# Fitting a two-helix minibinder to methionyl-tRNA formyltransferase

Arginines and a lysine sit among nonpolar side chains and exposed loop backbone at this site on methionyl-tRNA formyltransferase from Pseudomonadota. Covering such a surface displaces water, so a binder must bury the greasy parts without leaving polar groups stranded. All structures and binding effects here are computed, and would need experiments to confirm them.

Target sequence: MTAPLRIIFAGTPEFAATSLASLLKTSHDIVAVYTQPDRPAGRGRKLTASPVKQLALEHNLPVIQPLSLKTESAQAELADFNADLMIVVAYGLILPKIVLDTPRFGCINVHASLLPRWRGAAPIHRALLAGDQETGITIMQMDVGLDTGNMLCKSTTPIYDTDTSQSLHDRLAALGAETLLQSLDQLAEALG

Starting 64-residue binder: SLPELRDRNDEEEKRRFDETAEQAKRLRAQGKTKEEVLRYLEYSFAEFEKLILAHREAVDAMGQ

Predicted structure:
């Protein structure tokens, strides 16, 4: 059973954009893309769209960029999408409990470590700095705590001696997208 | 301003991370064991996470 889901995607950096790109190849309906507001970047400090926003605009997806999800107006707007699921990948805003509970099946997060190891920020760099021999992706149901929800699945990758921060980032981004799609197939079957 | 707050937060976060990375290098150069270095990293990153959360709260408060 692979009934399409109505998905809100939330993310900001290139790591998140890789997962959005993979979702766009599925039958699932991306009803809104949440990303952080544009930021000055590069030479001249020009306001620059996030990688997630750039991809969303290329595919004519609605882009929502609230300063906070704690206001009633932001919460009402999110609820109006009638999402089945919200997928969060390196978004950067605090999701209050009312938001976490709004999508029919809640919110899931793609985290670039083998939780509970490297819970929180900068998991890719921390694994490299610590000299870890492996890392991976953890898909988890979100809770109000930092990466403390129920784990749904994991995928592992070795860290090679030849890896740079960039090569590991790119490999984890691809693995994250793959693991996310596997989790969605399993979720859709269970709910079917 | 919100852009200035976000820039200051990013700079502080980078500085704190770089300090942790440099201290880990110093501990290794002093002959500390891998386990000793990992304990330092885990402690330092727990403090770094508190900084990240405080920064997110400050940005979020400005957006309300």
């Amino acid at each position: 059973m692979t009934a399409p889901l109505r998905i809100i995607f939330a993310g900001t950096p290139e790591f998140a954009a890789t997962s959005l790109a993979s979702l766009l190849k599925t039958s699932h309906d991306i009803v809104a893309v949440y990303t952080q507001p544009d930021r000055p970047a590069g030479r001249g400090r020009k306001l620059t769209a996030s990688p997630v926003k750039q991809l969303a605009l290329e595919h004519n997806l609605p882009v929502i960029q609230p300063l906070s999800l704690k206001t009633e107006s932001a919460q009402a707007e999110l609820a109006d999408f009638n999402a089945d699921l919200m997928i969060v990948v390196a978004y950067g805003l605090i999701l209050p409990k009312i938001v976490l509970d709004t999508p029919r099946f809640g919110c899931i997060n793609v985290h670039a470590s083998l939780l509970p190891r490297w819970r929180g920020a900068a998991p890719i760099h921390r694994a490299l700095l610590a000299g870890d021999q492996e890392t991976g992706i953890t898909i988890m149901q979100m809770d109000v705590g930092l990466d403390t929800g129920n784990m749904l699945c994991k995928s592992t990758t070795p860290i090679y001696d030849t890896d740079t921060s960039q090569s590991l980032h790119d490999r984890l981004a691809a693995l994250g997208a793959e693991t996310l799609l596997q989790s969605l197939d399993q979720l859709a079957e269970a709910l079917g | 301003s919100l852009p200035e707050l976000r820039d200051r937060n990013d700079e502080e976060e980078k500085r704190r991370f770089d300090e942790t990375a440099e201290q880990a290098k110093r501990l290794r150069a002093q002959g500390k064991t891998k386990e000793e270095v990992l304990r330092y990293l885990e402690y330092s990153f727990a403090e770094f996470e508190k900084l990240i959360l405080a920064h997110r709260e400050a940005v979020d408060a400005m957006g309300q």

Each mutant is made from, and compared with, the working design, meaning the best sequence so far.

## F48E

Problem: Binder Phe48, on helix 2, only grazes target Ala121. What happens with glutamate here?

Solution: Predicted affinity decreases. No reliable bound structure emerges, so contacts cannot explain why.

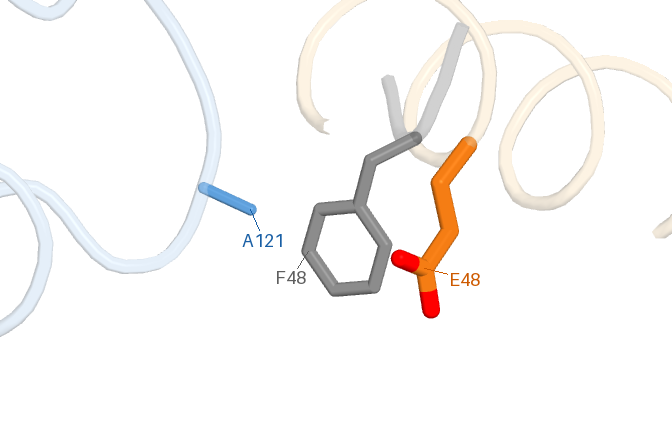
F48E overlaid on the earlier pose near target Ala121, with the old side chain gray, the new one orange and the target blue. Only one of the repeated predictions is pictured each time, with dashes for its possible hydrogen bonds; a bond that most other predictions lack is treated as absent in the text.

## K34I

Problem: Binder Lys34, early in helix 2, brushes target Ala130 and Gly131. How does isoleucine fare?

Solution: The mutation is computed to be unfavorable, and the binding geometry is uncertain. A β-branched, nonpolar residue may suit this helical position poorly.

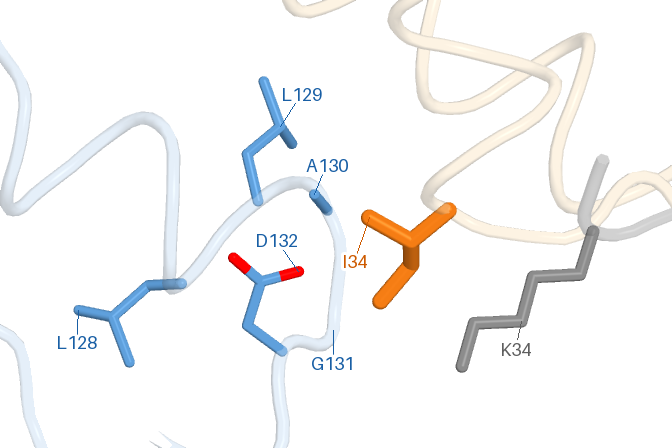
K34I overlaid on the earlier pose near target Ala130 and Gly131.

## L2K and R6Y

Problem: On binder helix 1, Leu2 rests against target Leu67, while Arg6 hydrogen-bonds to the target's Pro37 backbone and lies against the like-charged Arg39. What do lysine and tyrosine do?

Solution: Together they are expected to reduce affinity. Without a dependable pose, neither can be singled out.

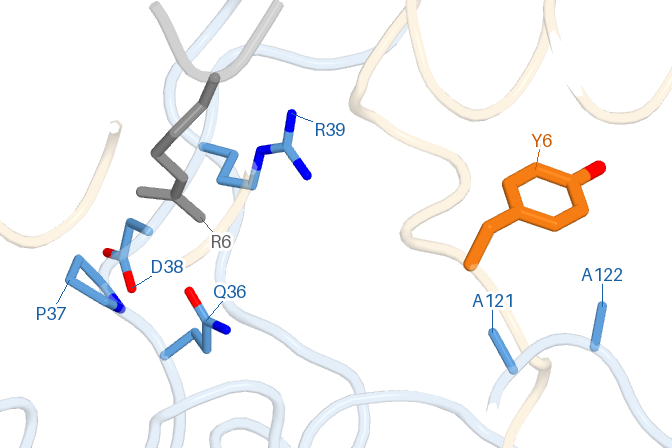
R6Y overlaid on the earlier pose near target Pro37 and Arg39.

## D10E and L38W

Problem: Binder Asp10 forms a salt bridge with target Arg39, and binder Leu38 touches target Ala130. What if both grow?

Solution: The pair is predicted to be damaging, and its placement is unresolved. Either the longer acid or the bulky indole might fit badly.

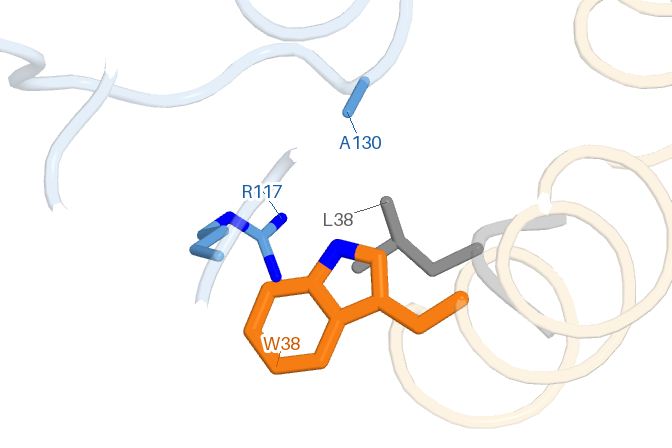
L38W beside target Arg117 and Ala130.

## E57Y

Problem: Binder Glu57 pairs with target Lys70 and contacts Ile94. How does tyrosine compare?

Solution: Predicted affinity falls. No convincing complex results, though losing the charge opposite Lys70 is a plausible cause.

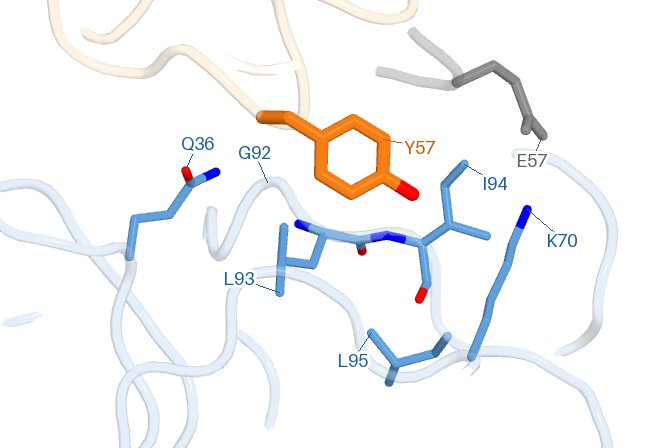
E57Y overlaid on the earlier pose near target Lys70 and Ile94.

## F45Y

Problem: Binder Phe45, midway along helix 2, nestles among target Trp118, Arg126 and Leu129. What does adding a hydroxyl do?

Solution: It is expected to reduce affinity. The pose is uncertain, but this snug spot may lack room or a partner for a polar group.

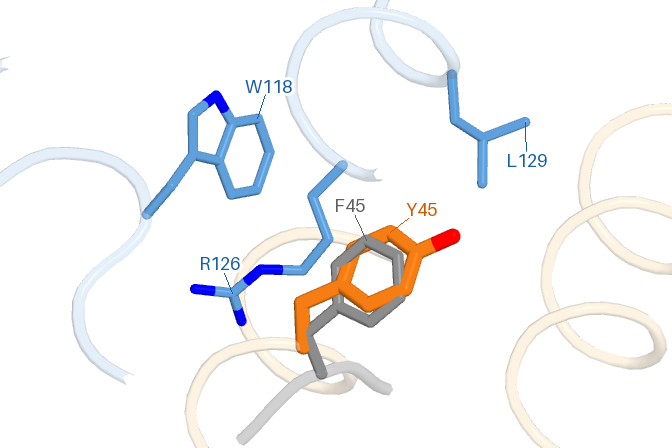
F45Y overlaid on the earlier pose among target Trp118, Arg126 and Leu129.

## E49D

Problem: Binder Glu49 lies against target Gly120 and Ala121, hydrogen-bonding to the latter's backbone. What if the acid is one carbon shorter?

Solution: Predicted affinity increases greatly, and E49D enters the working design. Asp49 keeps the backbone bond and gains a salt bridge with target Arg126, while binder Asp60 adds packing against target Ser68. The shorter chain probably places its carboxylate where it can serve both backbone and arginine.

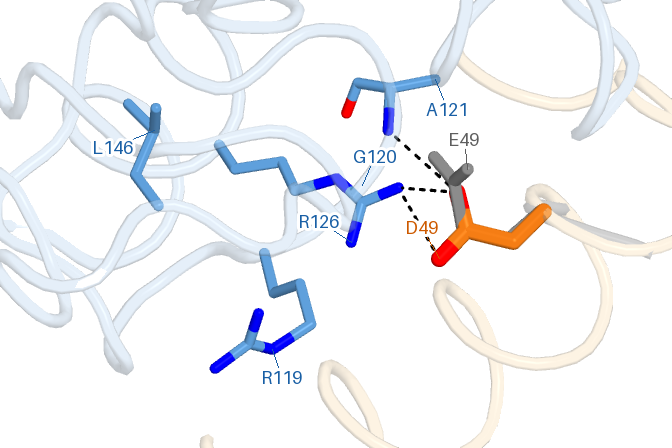
E49D beside target Gly120, Ala121 and Arg126.

## F48E alongside Asp49

Problem: Binder Phe48 now sits against target Ala121. How does glutamate behave in this setting?

Solution: It is computed to be strongly unfavorable, with no trustworthy pose. Lost ring packing or repulsion from the neighboring binder Asp49 may contribute.

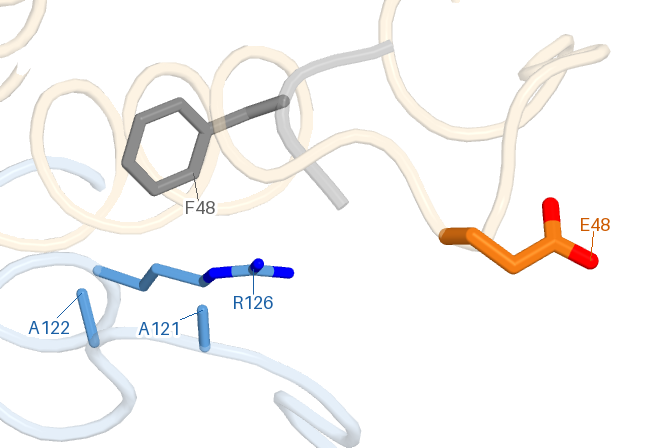
F48E overlaid on the earlier pose near target Ala121, Ala122 and Arg126.

## D60N and G63H

Problem: Late in binder helix 2, Asp60 hydrogen-bonds to target Ser68 and pairs with Lys70, while binder Gly63 skims the same loop. What do asparagine and histidine bring?

Solution: Predicted affinity drops sharply. Asn60 keeps the hydrogen bond but loses the salt bridge, and His63 meets target Leu67 and Ser68. Elsewhere, binder Asp7 loses its bridge to target Arg39. The added packing apparently cannot offset the missing charge pairs.

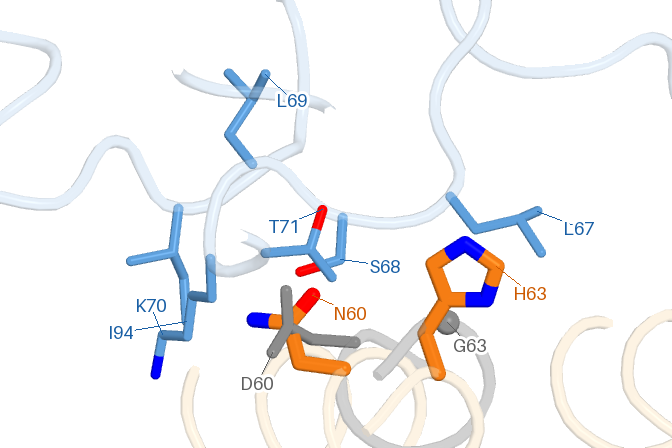
D60N and G63H beside target Leu67, Ser68 and Lys70.

## F45E

Problem: Binder Phe45 still contacts target Trp118, Arg126 and Leu129. What does an acid do beside that arginine?

Solution: It is predicted to be severely damaging, leaving no well-defined complex. As with tyrosine, the likely lesson is that this patch prefers a plain nonpolar ring.

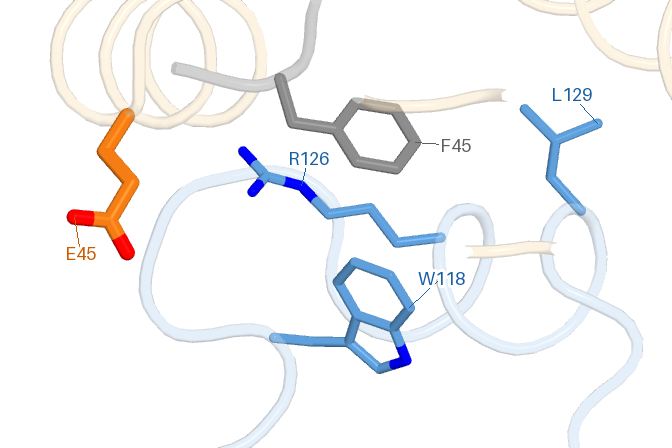
F45E overlaid on the earlier pose among target Trp118, Arg126 and Leu129.

## Y43A

Problem: Binder Tyr43, on helix 2, makes no consistent target contact. Does trimming it to alanine matter?

Solution: The mutation is expected to enhance affinity and is carried forward. Ala43 has no lasting target partner either, so contacts do not explain the gain. Alanine may stabilize the helix.

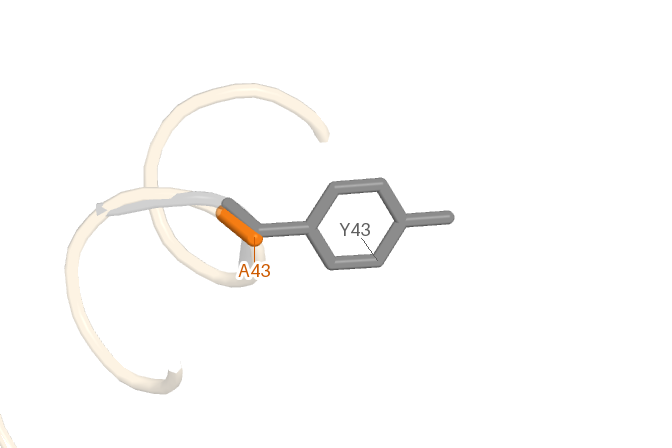
Y43A, with no target residue close enough to draw.

## R6N

Problem: Binder Arg6 now hydrogen-bonds to target Gln36 and the Pro37 backbone, still close to the positive Arg39. How does neutral asparagine fare?

Solution: Predicted affinity decreases steeply. Asn6 touches Arg39 but makes neither hydrogen bond, probably for lack of reach. Binder Asp49 also loses its bond to target Ala121.

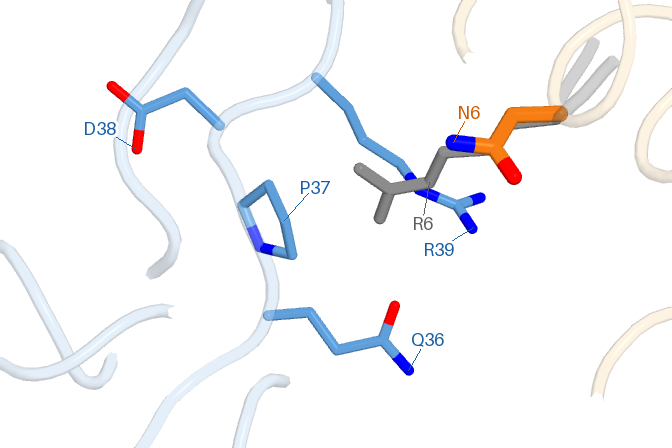
R6N beside target Gln36, Pro37 and Arg39.

## R6E

Problem: Binder Arg6 holds those same hydrogen bonds next to target Arg39. What if its charge is reversed?

Solution: The reversal is computed to be highly unfavorable. Glu6 forms a salt bridge with Arg39, yet both hydrogen bonds vanish, as does the bond from binder Asp49 to target Ala121. Arginine's reach and hydrogen-bond donors seem to outweigh the nearby like charge.

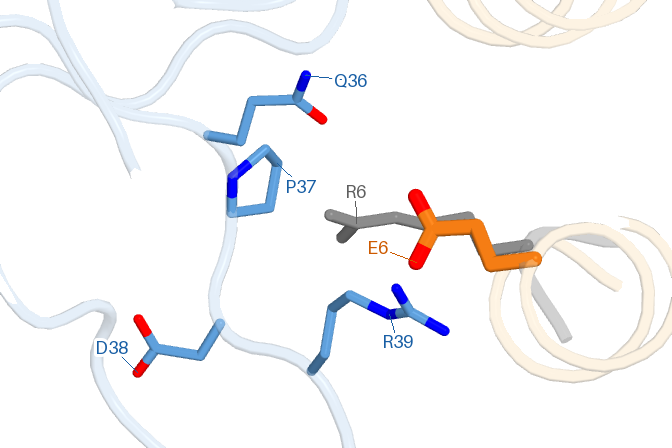
R6E beside target Gln36, Pro37 and Arg39.

## F17M and F48E

Problem: Binder Phe17, on helix 1, leans on target His125 and Leu129, while binder Phe48 lightly touches target Ala121, Ala122 and Arg126. What happens when both rings go?

Solution: The pair is predicted to be advantageous and joins the working design. Met17 retains the His125 contact, Glu48 forms a salt bridge with Arg126, and binder Phe45 gains a backbone hydrogen bond with that arginine.

F48E alone is computed to be unfavorable in both earlier settings, so context appears to matter. Flexible Met17, or the Ala43 already present, may help the acid settle, but no mutant separates these effects.

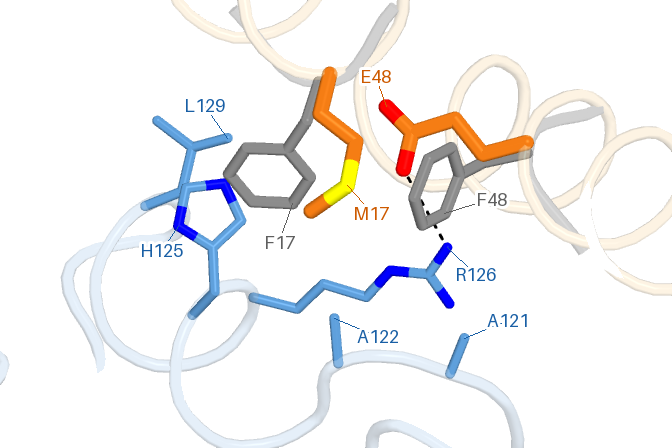
F17M and F48E beside target His125, Arg126 and Leu129.

## M62A and Q64N

Problem: At the binder's C-terminal end, Met62 grazes target Leu67, and binder Gln64 rests on target Lys70. What does shortening both do?

Solution: It is expected to reduce affinity substantially. Ala62 has no stable contact, and Asn64 hydrogen-bonds to target Ser68 instead. Farther away, the binder's Asp7 and Glu48 lose their bridges to target Arg39 and Arg126, suggesting that the whole binder shifts.

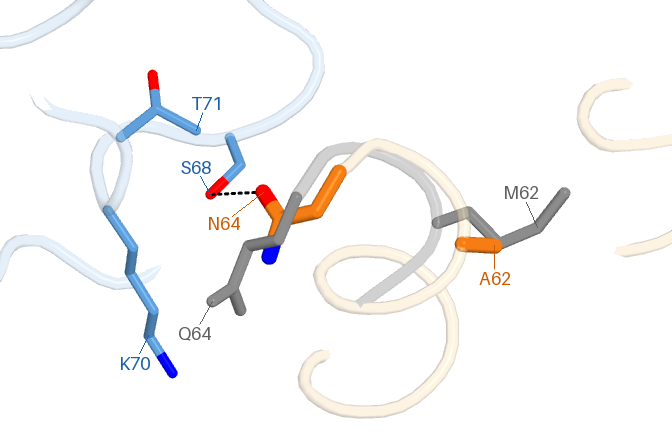
M62A and Q64N with target Ser68, Lys70 and Thr71.

## A29K

Problem: Binder Ala29, late in helix 1, has no regular target partner. What is the effect of lysine?

Solution: Predicted affinity declines. Lys29 finds no partner either, while binder Ala21 loses contact with target Leu129 and binder Phe45 loses its backbone bond. The effect is presumably indirect.

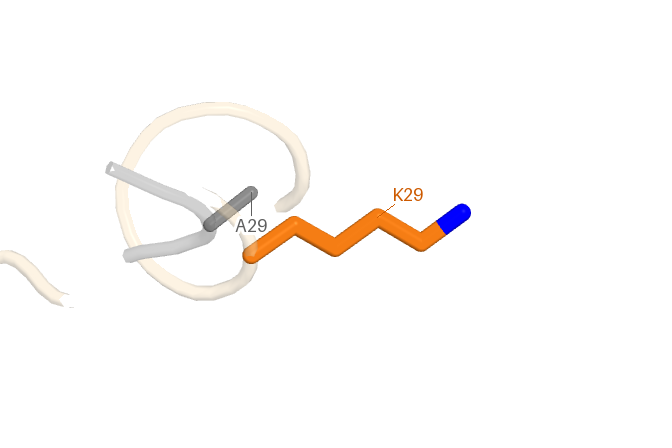
A29K, with no target residue near enough to show.

## R28W and L38Y

Problem: Binder Arg28 hydrogen-bonds to the target's Leu129 backbone, and binder Leu38 just reaches target Arg117, Trp118 and Ala130. How do two aromatics fare?

Solution: They are predicted to be very damaging. Tyr38 bonds to the Ala130 backbone, but Trp28 makes no persistent contact, and binder Glu48 loses its bridge to target Arg126. The missing Arg28 bond, the added bulk or both could be responsible.

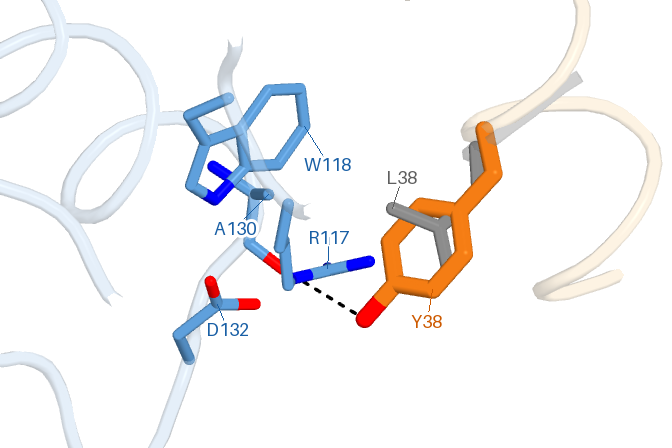
L38Y beside target Arg117, Trp118 and Ala130.

## The design with F17M, Y43A, F48E and E49D

The best design overall carries these four mutations, and its predicted affinity is far above that of the start.

Final sequence: SLPELRDRNDEEEKRRMDETAEQAKRLRAQGKTKEEVLRYLEASFAEEDKLILAHREAVDAMGQ

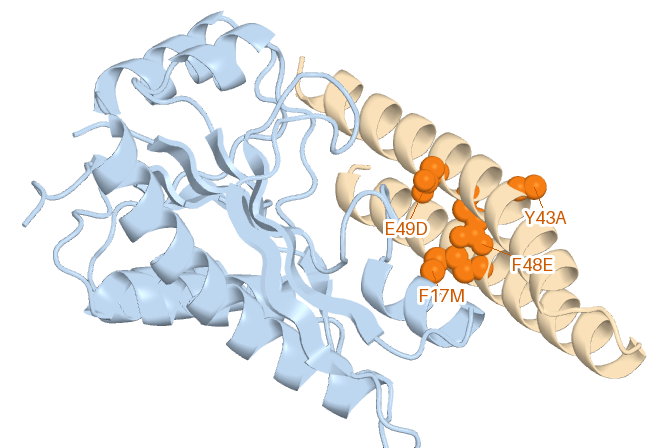
The final complex, with the target pale blue, the binder pale orange and the mutated side chains as orange spheres.

## What this target wants

The predictions favor acids around target Arg126. The clearest case is a short aspartate at binder position 49, which also reaches the target's Ala121 backbone. Glutamate at 48 is favored only in the design that also has Met17 and Ala43. Nearby, binder position 45 prefers phenylalanine to either polar replacement tried.

Toward the edges, the models favor keeping binder Arg6 for its hydrogen bonds, the binder's Asp7 and Asp10 opposite target Arg39, binder Asp60 at target Ser68 and Lys70, and binder Arg28 on the target's Leu129 backbone. Of these, only Arg6 is varied alone, so the others are less certain.

The predictions argue against bulky aromatics at binder position 38 and a trimmed C-terminal pair of side chains, though both lessons come from double mutants. They also discourage adding an acid merely because a target arginine is close, when doing so costs existing hydrogen bonds or nonpolar packing.